Mutating a minibinder against the flagellar protein FlgN

The starting design is a 66-residue minibinder that lays two helices against the helical surface of bacterial FlgN.

Target: MGHAHEILSHLEALLVELQQIAWQQRAALVALRVGAVEAMTARQQLLLQELHRWQEQMRECLEHIEHEAELRRRWERLKVQAAELRRLLQLNRFLAQRAQQHTAALLEILVPHGYLYNQQA

Starting design: MSAYERYEAAFGAIEGAVKKKDDDDEEEEVEALKAYALLQENMIWSIFFGEDPEMSPEEVLEAFLA

Predicted starting complex, target first:
Amino acid sequence: MGHAHEILSHLEALLVELQQIAWQQRAALVALRVGAVEAMTARQQLLLQELHRWQEQMRECLEHIEHEAELRRRWERLKVQAAELRRLLQLNRFLAQRAQQHTAALLEILVPHGYLYNQQA
Amino acid sequence: MSAYERYEAAFGAIEGAVKKKDDDDEEEEVEALKAYALLQENMIWSIFFGEDPEMSPEEVLEAFLA
């Protein structure tokens, strides 16, 4: 197994773990457990540091990867995985914003001024 | 400073700002989570696709602090 195949294997394993954490973040955000998400985010950042280190080594092999069909196919698959992860993080950002808005709206309904609540509803 | 170092600096600055606030400030925690996610989205894009994102790490940090 060549050095380039080893580098791509490390990148793939890191992307899989990052994606698993992103799904865990989604579950926590749906449950409105915002505090739990911070630990998951910190772990993701550590894994992204590892990802960057391996990608730097991949850059040294970039010519080899681009000229060998099997390596090029593996790299293309990794880019698809990375795009999926980015989409999950975008969704998590949207869910965090929705959780914030949902909580604020509930407080306005459930804790009215002097318990004389909105007669217009 | 490398692109990676800029992302790490922005992430650390957001962490530092949140740490200074009361641990019960859930609104600040949500804003931080949104900023972290955007930084991580942009890091992934830069690493695998080599394109600059619309918001720099410094712009994400500035938006969080505003």

The binder's second helix supplies most of the interface, from Val30 through Glu41 to Phe48 and Phe49, while its first adds Tyr4, Glu8 and Phe11. All structures and binding effects here are computed, not measured. Each mutant is built on the best design so far, the template, and compared with it.

Y4R+E26D+L38M+M43D changes Tyr4, which lies on target Gln49 and His52, and Glu26, Leu38 and Met43, beside target Val34, Arg93 and Leu48 respectively. Predicted binding is greatly reduced, and the model cannot place the binder reliably. Putting a charged aspartate against a leucine is one plausible cause.

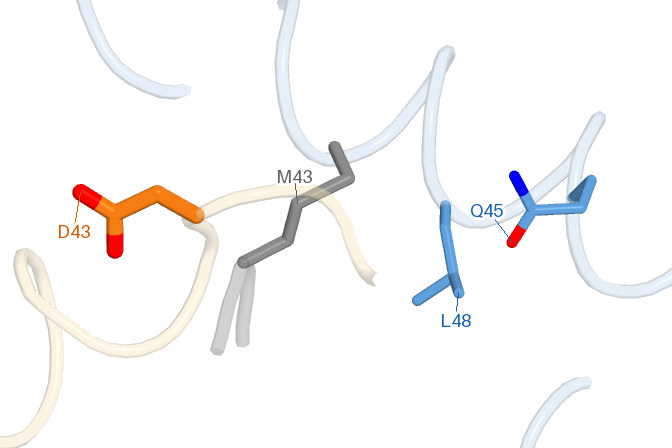
M43D near target Gln45 and Leu48, with the old side chain gray, the new one orange and target residues blue. These views use one predicted model apiece and draw its polar contacts as dashes; only those that persist from model to model count as bonds in the text.

Y4R+E41K pairs the same Tyr4 replacement with a charge reversal at Glu41, which forms a salt bridge to target Arg93. The model finds this mutant far less likely to bind and offers no dependable pose. Target arginines might repel the lysine, but Y4R could equally be responsible.

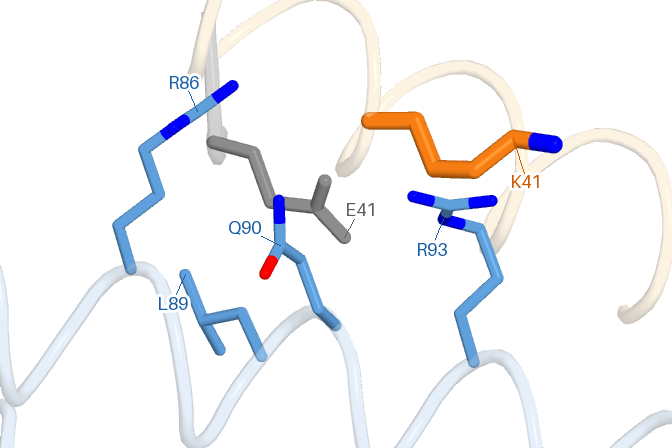
E41K overlaid on the template's pose, with target Arg86, Leu89, Gln90 and Arg93.

Y4F+F11H+E31I+F48Y alters Tyr4, Phe11 on target Thr41 and Gln45, Glu31 bonded to target Gln100, and Phe48 in a target pocket around Leu15, Leu51 and Trp75. Predicted binding drops sharply. No clear complex emerges, possibly because that greasy pocket accommodates a hydroxyl poorly.

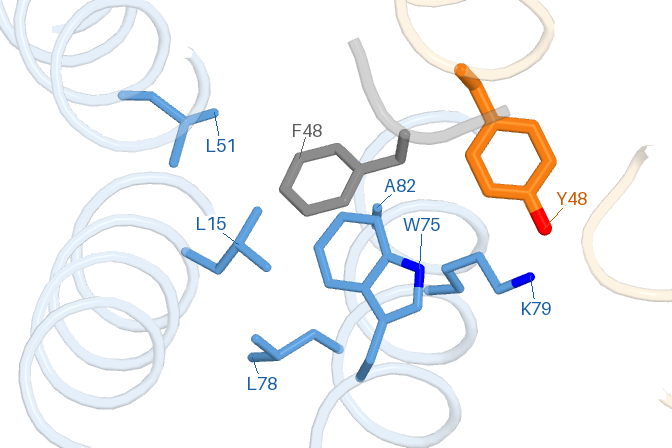
F48Y overlaid on the template's pose, with target Leu15, Leu51, Trp75 and Ala82.

Y4S+V30L+Q40D+E41Y replaces Tyr4 and Glu41, plus Val30 on target Ala96 and Gln100, and Gln40, which hydrogen-bonds to target Gln45. Predicted binding is reduced. The binder sits differently, with Tyr41 bonding to target Gln44, while Ser4 and Asp40 make little contact, perhaps being too short.

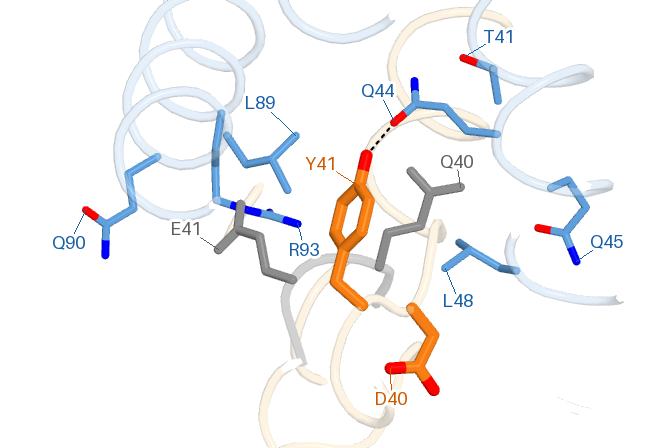
E41Y and Q40D among target Gln44, Gln45, Leu48 and Leu89.

E8K+F11Y+E41Q+F48M changes Glu8, hydrogen-bonded to target Gln45 and Gln49, along with Phe11, the bridging Glu41 and the pocket residue Phe48. Binding becomes much less likely by the model. There is no reliable pose to interpret, though flexible methionine may fill the pocket less well than a ring.

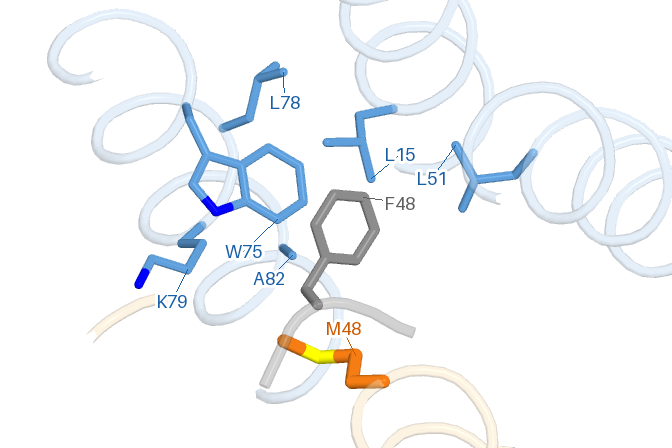
F48M overlaid on the template's pose, with target Leu15, Leu51 and Trp75.

F11Y+A37L adds a hydroxyl to Phe11, over target Thr41 and Gln45, and enlarges Ala37, against target Arg93. Predicted binding is improved, and this becomes the template. Tyr11 keeps the packing and hydrogen-bonds to the backbone of target Thr41 and Ala42, while Leu37 also reaches target Asn92. Either addition could account for the gain.

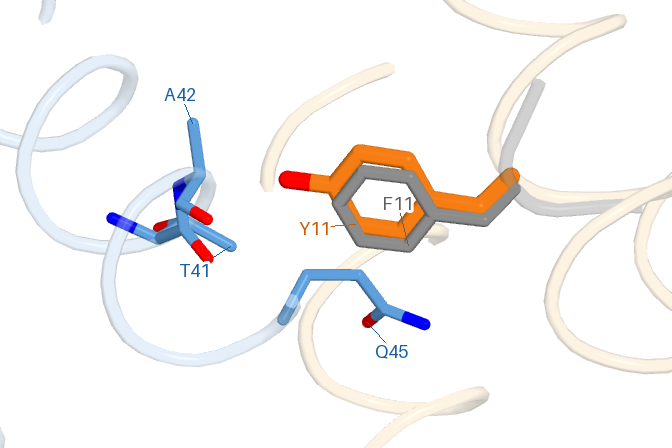
F11Y with target Thr41, Ala42 and Gln45.

V30A+E41N shortens Val30, now touching target Val34, Ala96 and Gln100, and Glu41, the partner of target Arg93. The model rates binding as less likely. Ala30 retains only target Gln100, Asn41 bonds to target Arg86, and the binder's Tyr11 loses its backbone bonds. Thinner packing at position 30 may contribute.

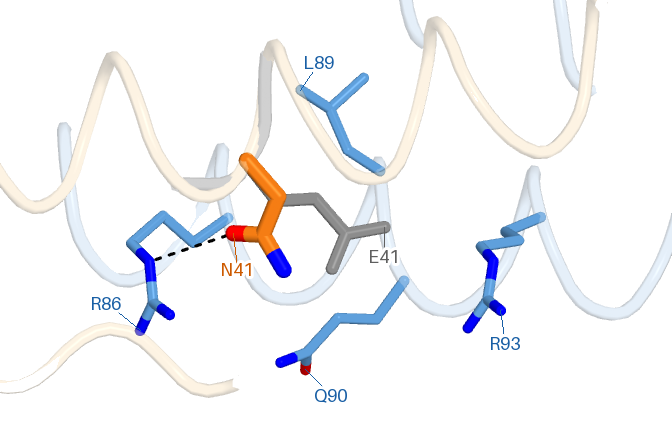
E41N with target Arg86, Leu89, Gln90 and Arg93.

Y11A+L33T+L37Y+E41I replaces the newly installed Tyr11 and Leu37, together with Glu41 and Leu33, which rests on target Val37. A large reduction in predicted binding follows, with no trustworthy placement. Removing the ring at 11 and making position 33 more polar could both cost packing.

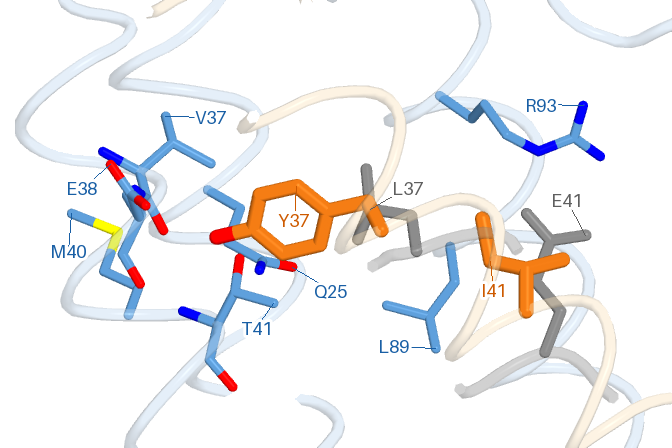
E41I and L37Y overlaid on the template's pose, with target Gln25, Val37, Leu89 and Arg93.

Y11F+E26D+E27V+E31N removes the Tyr11 hydroxyl and changes three glutamates that at most graze the target. Predicted binding is reduced. Asn31 gains a bond to target Gln100, but Phe11 touches only target Gln45 and makes no backbone bonds, suggesting that the hydroxyl is useful.

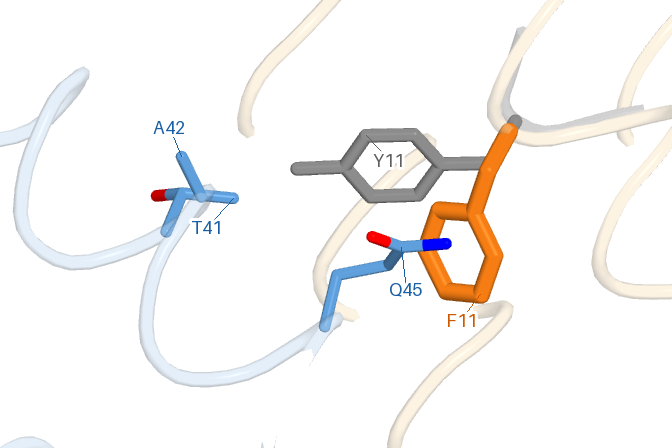
Y11F with target Thr41, Ala42 and Gln45.

E26D+Y36L+L38F+F49Y changes the free Glu26, Tyr36 on target Glu38 and Thr41, Leu38 on target Arg93, and Phe49 on target Lys79. This mutant is less likely to bind, by the model. Tyr49 adds a bond to the Lys79 backbone, but Leu36 scarcely reaches the target and Tyr11 loses its backbone bonds, which probably outweighs that addition.

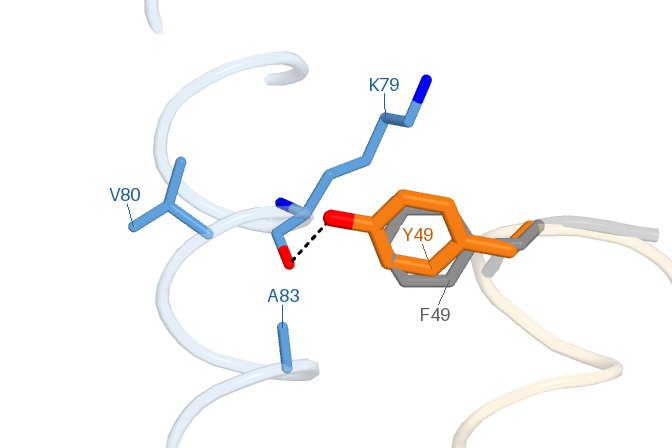
F49Y with target Lys79, Val80 and Ala83.

E27V+F49R swaps Glu27, which brushes target Gln100, and Phe49, against target Lys79. Predicted binding falls steeply. The binder adopts another pose, where Arg49 forms a salt bridge to target Glu38. A positive charge may be unwelcome at its original spot beside a lysine.

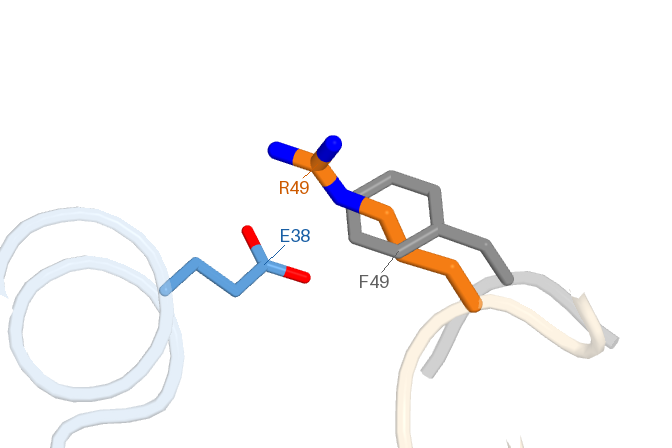
F49R with target Glu38, the template overlaid on the mutant's pose.

E29S+V30F+E31K+K34A reworks the early part of the second helix. Glu29 has no steady partner, Val30 meets target Val34, Ala96 and Gln100, Glu31 skims target Gln100, and Lys34 lies along target Arg93 and Gln97. The model finds binding more likely, so all four mutations enter the template. Phe30 spreads across target Leu29, Leu32, Val34, Ala99 and Gln100, Ser29 hydrogen-bonds to target Glu38, and Lys31 leans on target Gln100, while Ala34 makes little contact. Covering a hydrophobic patch and removing an acid near Glu38 are both plausible reasons, though neither is tested alone.

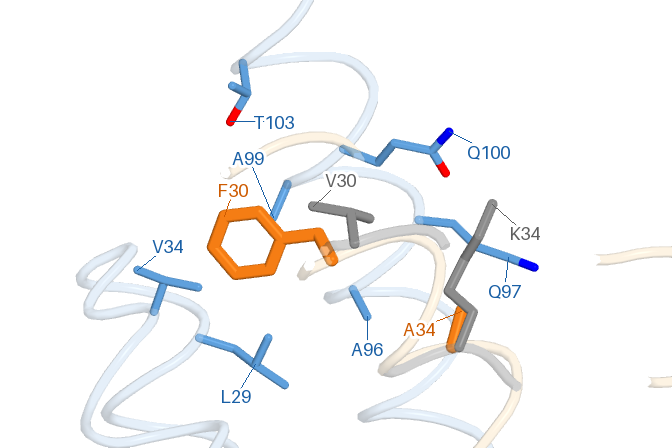
V30F and K34A with target Leu29, Val34, Ala96, Gln97, Ala99 and Gln100.

Y4L+E26S+Q40V+I47S changes Tyr4, Glu26 now on target Val34, Gln40 on target Leu48, and Ile47 against target Leu51, His52 and Gln55. Predicted binding is reduced. Leu4 and Val40 keep their predecessors' partners, but Ser26 loosens and Ser47 holds only Gln55. Lost hydrophobic bulk at 47 is a likely cost.

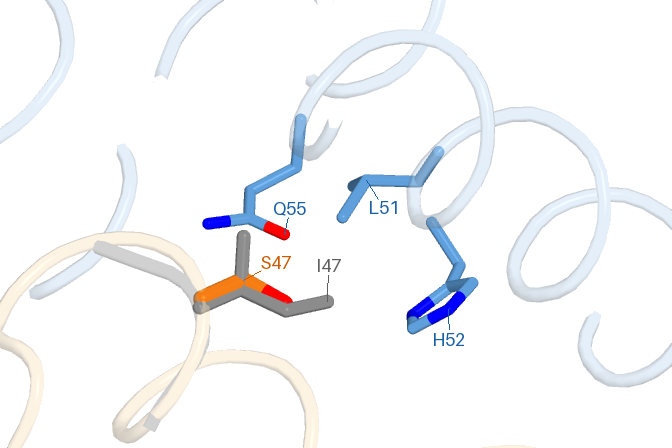
I47S with target Leu51, His52 and Gln55.

Y4L+E41S again replaces Tyr4, on target Gln49 and His52, and trims Glu41, still bridged to target Arg93. Predicted binding is essentially unchanged, and the template stays. Leu4 covers the same residues, while Ser41 hardly touches the target, so the salt bridge appears dispensable here.

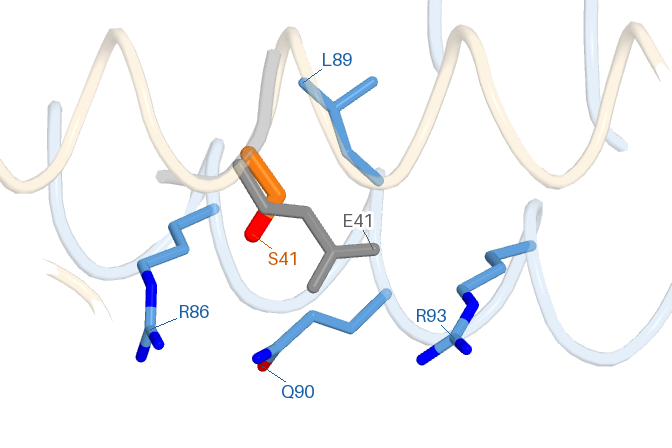
E41S with target Arg86, Leu89, Gln90 and Arg93.

L37F+E41K enlarges Leu37, on target Asn92 and Arg93, and reverses the charge of Glu41. The model sees about the same likelihood of binding, and neither mutation is kept. Phe37 adds target Gln25, Leu29, Val37 and Ala96, while Lys41 sits near the positive target Arg86. Extra packing may offset repulsion, or both may matter little. Either way, lysine at 41 does not always disrupt the modelled complex.

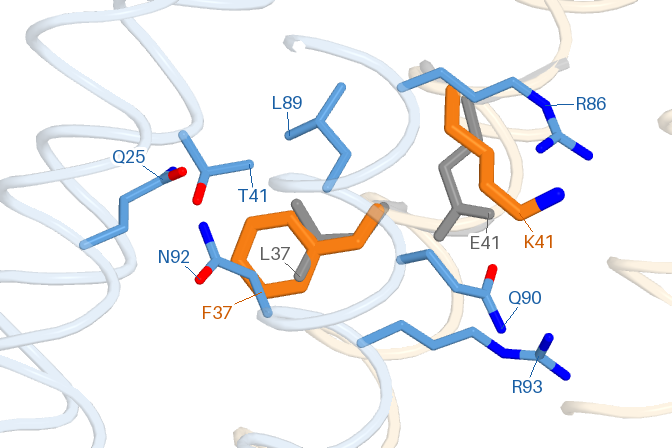
L37F and E41K with target Gln25, Arg86, Asn92 and Arg93.

Q40N+F48L shrinks Gln40, on target Leu48, and Phe48 in its pocket. Predicted binding is much reduced. Asn40 keeps its packing and bonds to target Gln44, but the new leucine reaches only target Leu15 and Leu51, giving up Trp75, Lys79 and Ala82. An underfilled pocket is the likelier explanation.

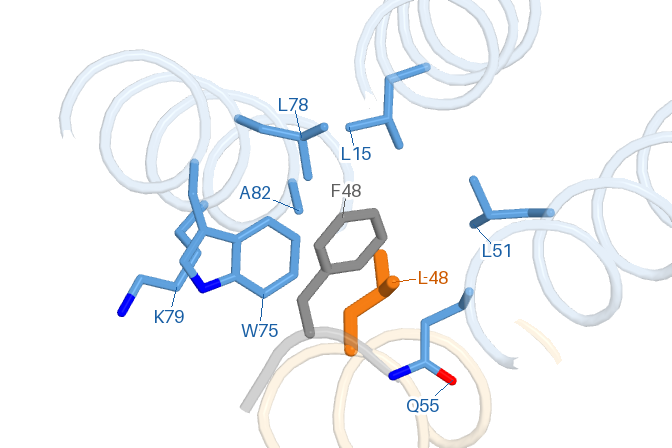
F48L with target Leu15, Leu51, Trp75, Lys79 and Ala82.

Y4F+Y7K+E8P+L33A changes Tyr4, Tyr7 now bonded to target Gln45, the lightly engaged Glu8, and Leu33 on target Val37 and Thr41. By the model, binding is far less likely. The binder shifts, positions 4, 7 and 8 come away, and Ala33 makes only glancing contact. Proline may distort the first helix while alanine leaves a gap under the second.

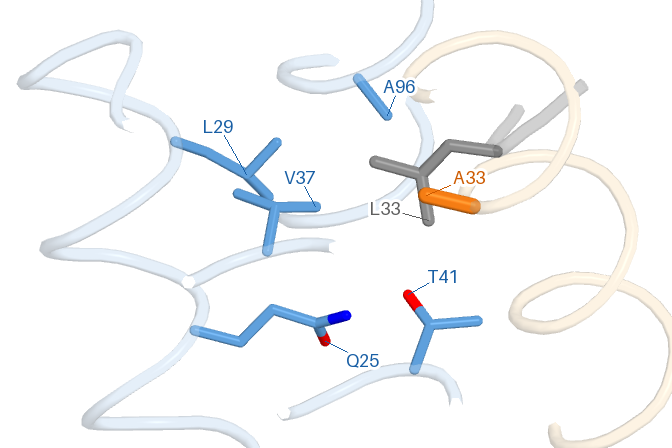
L33A with target Gln25, Leu29, Val37, Thr41 and Ala96.

L37V+Q40E trims Leu37, on target Asn92 and Arg93, and puts a charge on Gln40, beside target Leu48. Predicted binding stays about level, so the template is retained. Val37 meets target Leu89 and Arg93, and Glu40 bonds to target Gln44, perhaps balancing a hydrogen bond lost by the binder's Tyr7.

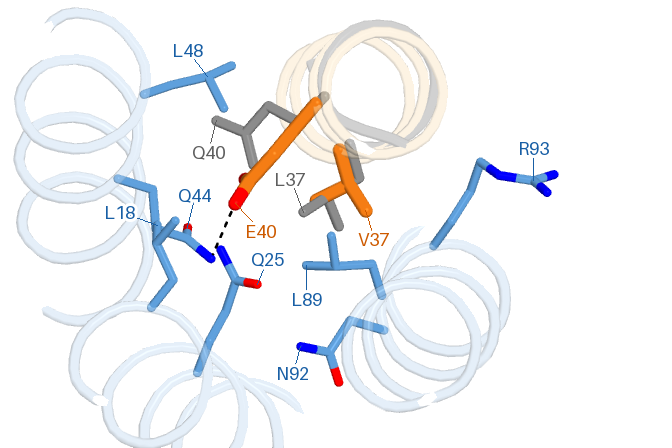
Q40E and L37V with target Gln44, Leu48, Leu89, Asn92 and Arg93.

The best design overall is F11Y+E29S+V30F+E31K+K34A+A37L, with a confidently modelled interface and predicted binding greatly improved over the start.

Final design: MSAYERYEAAYGAIEGAVKKKDDDDEEESFKALAAYLLLQENMIWSIFFGEDPEMSPEEVLEAFLA

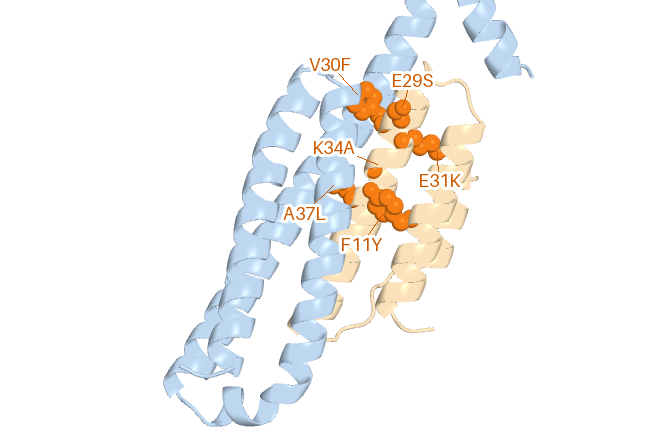
The final complex, with the target pale blue, the binder pale orange and side chains that differ from the start as orange spheres.

Against FlgN, the predictions favor a helix with an aromatic anchor near each end: Phe48 in the target pocket of Leu15, Leu51 and Trp75, and Phe30 on the target patch of Leu29, Leu32 and Val34. Between them they favor substantial hydrophobic side chains at binder positions 33, 36 and 47, with Ile44 and Trp45 also in contact but never varied. Hydroxyls seem to suit the polar flank, with Tyr7 and Tyr11 by target Gln45 and Ser29 by target Glu38, although Tyr11's backbone bonds do not persist in the final model.

In the final template the model tolerates leucine at 4, valine or phenylalanine at 37, glutamate at 40, and serine or lysine at 41. It disfavors mutants that replace Phe48, shrink 30, 33 or 47, put proline in the first helix, or carry aspartate at 43 or arginine at 4 or 49. Since every mutation comes with others, these preferences at single positions remain inferences.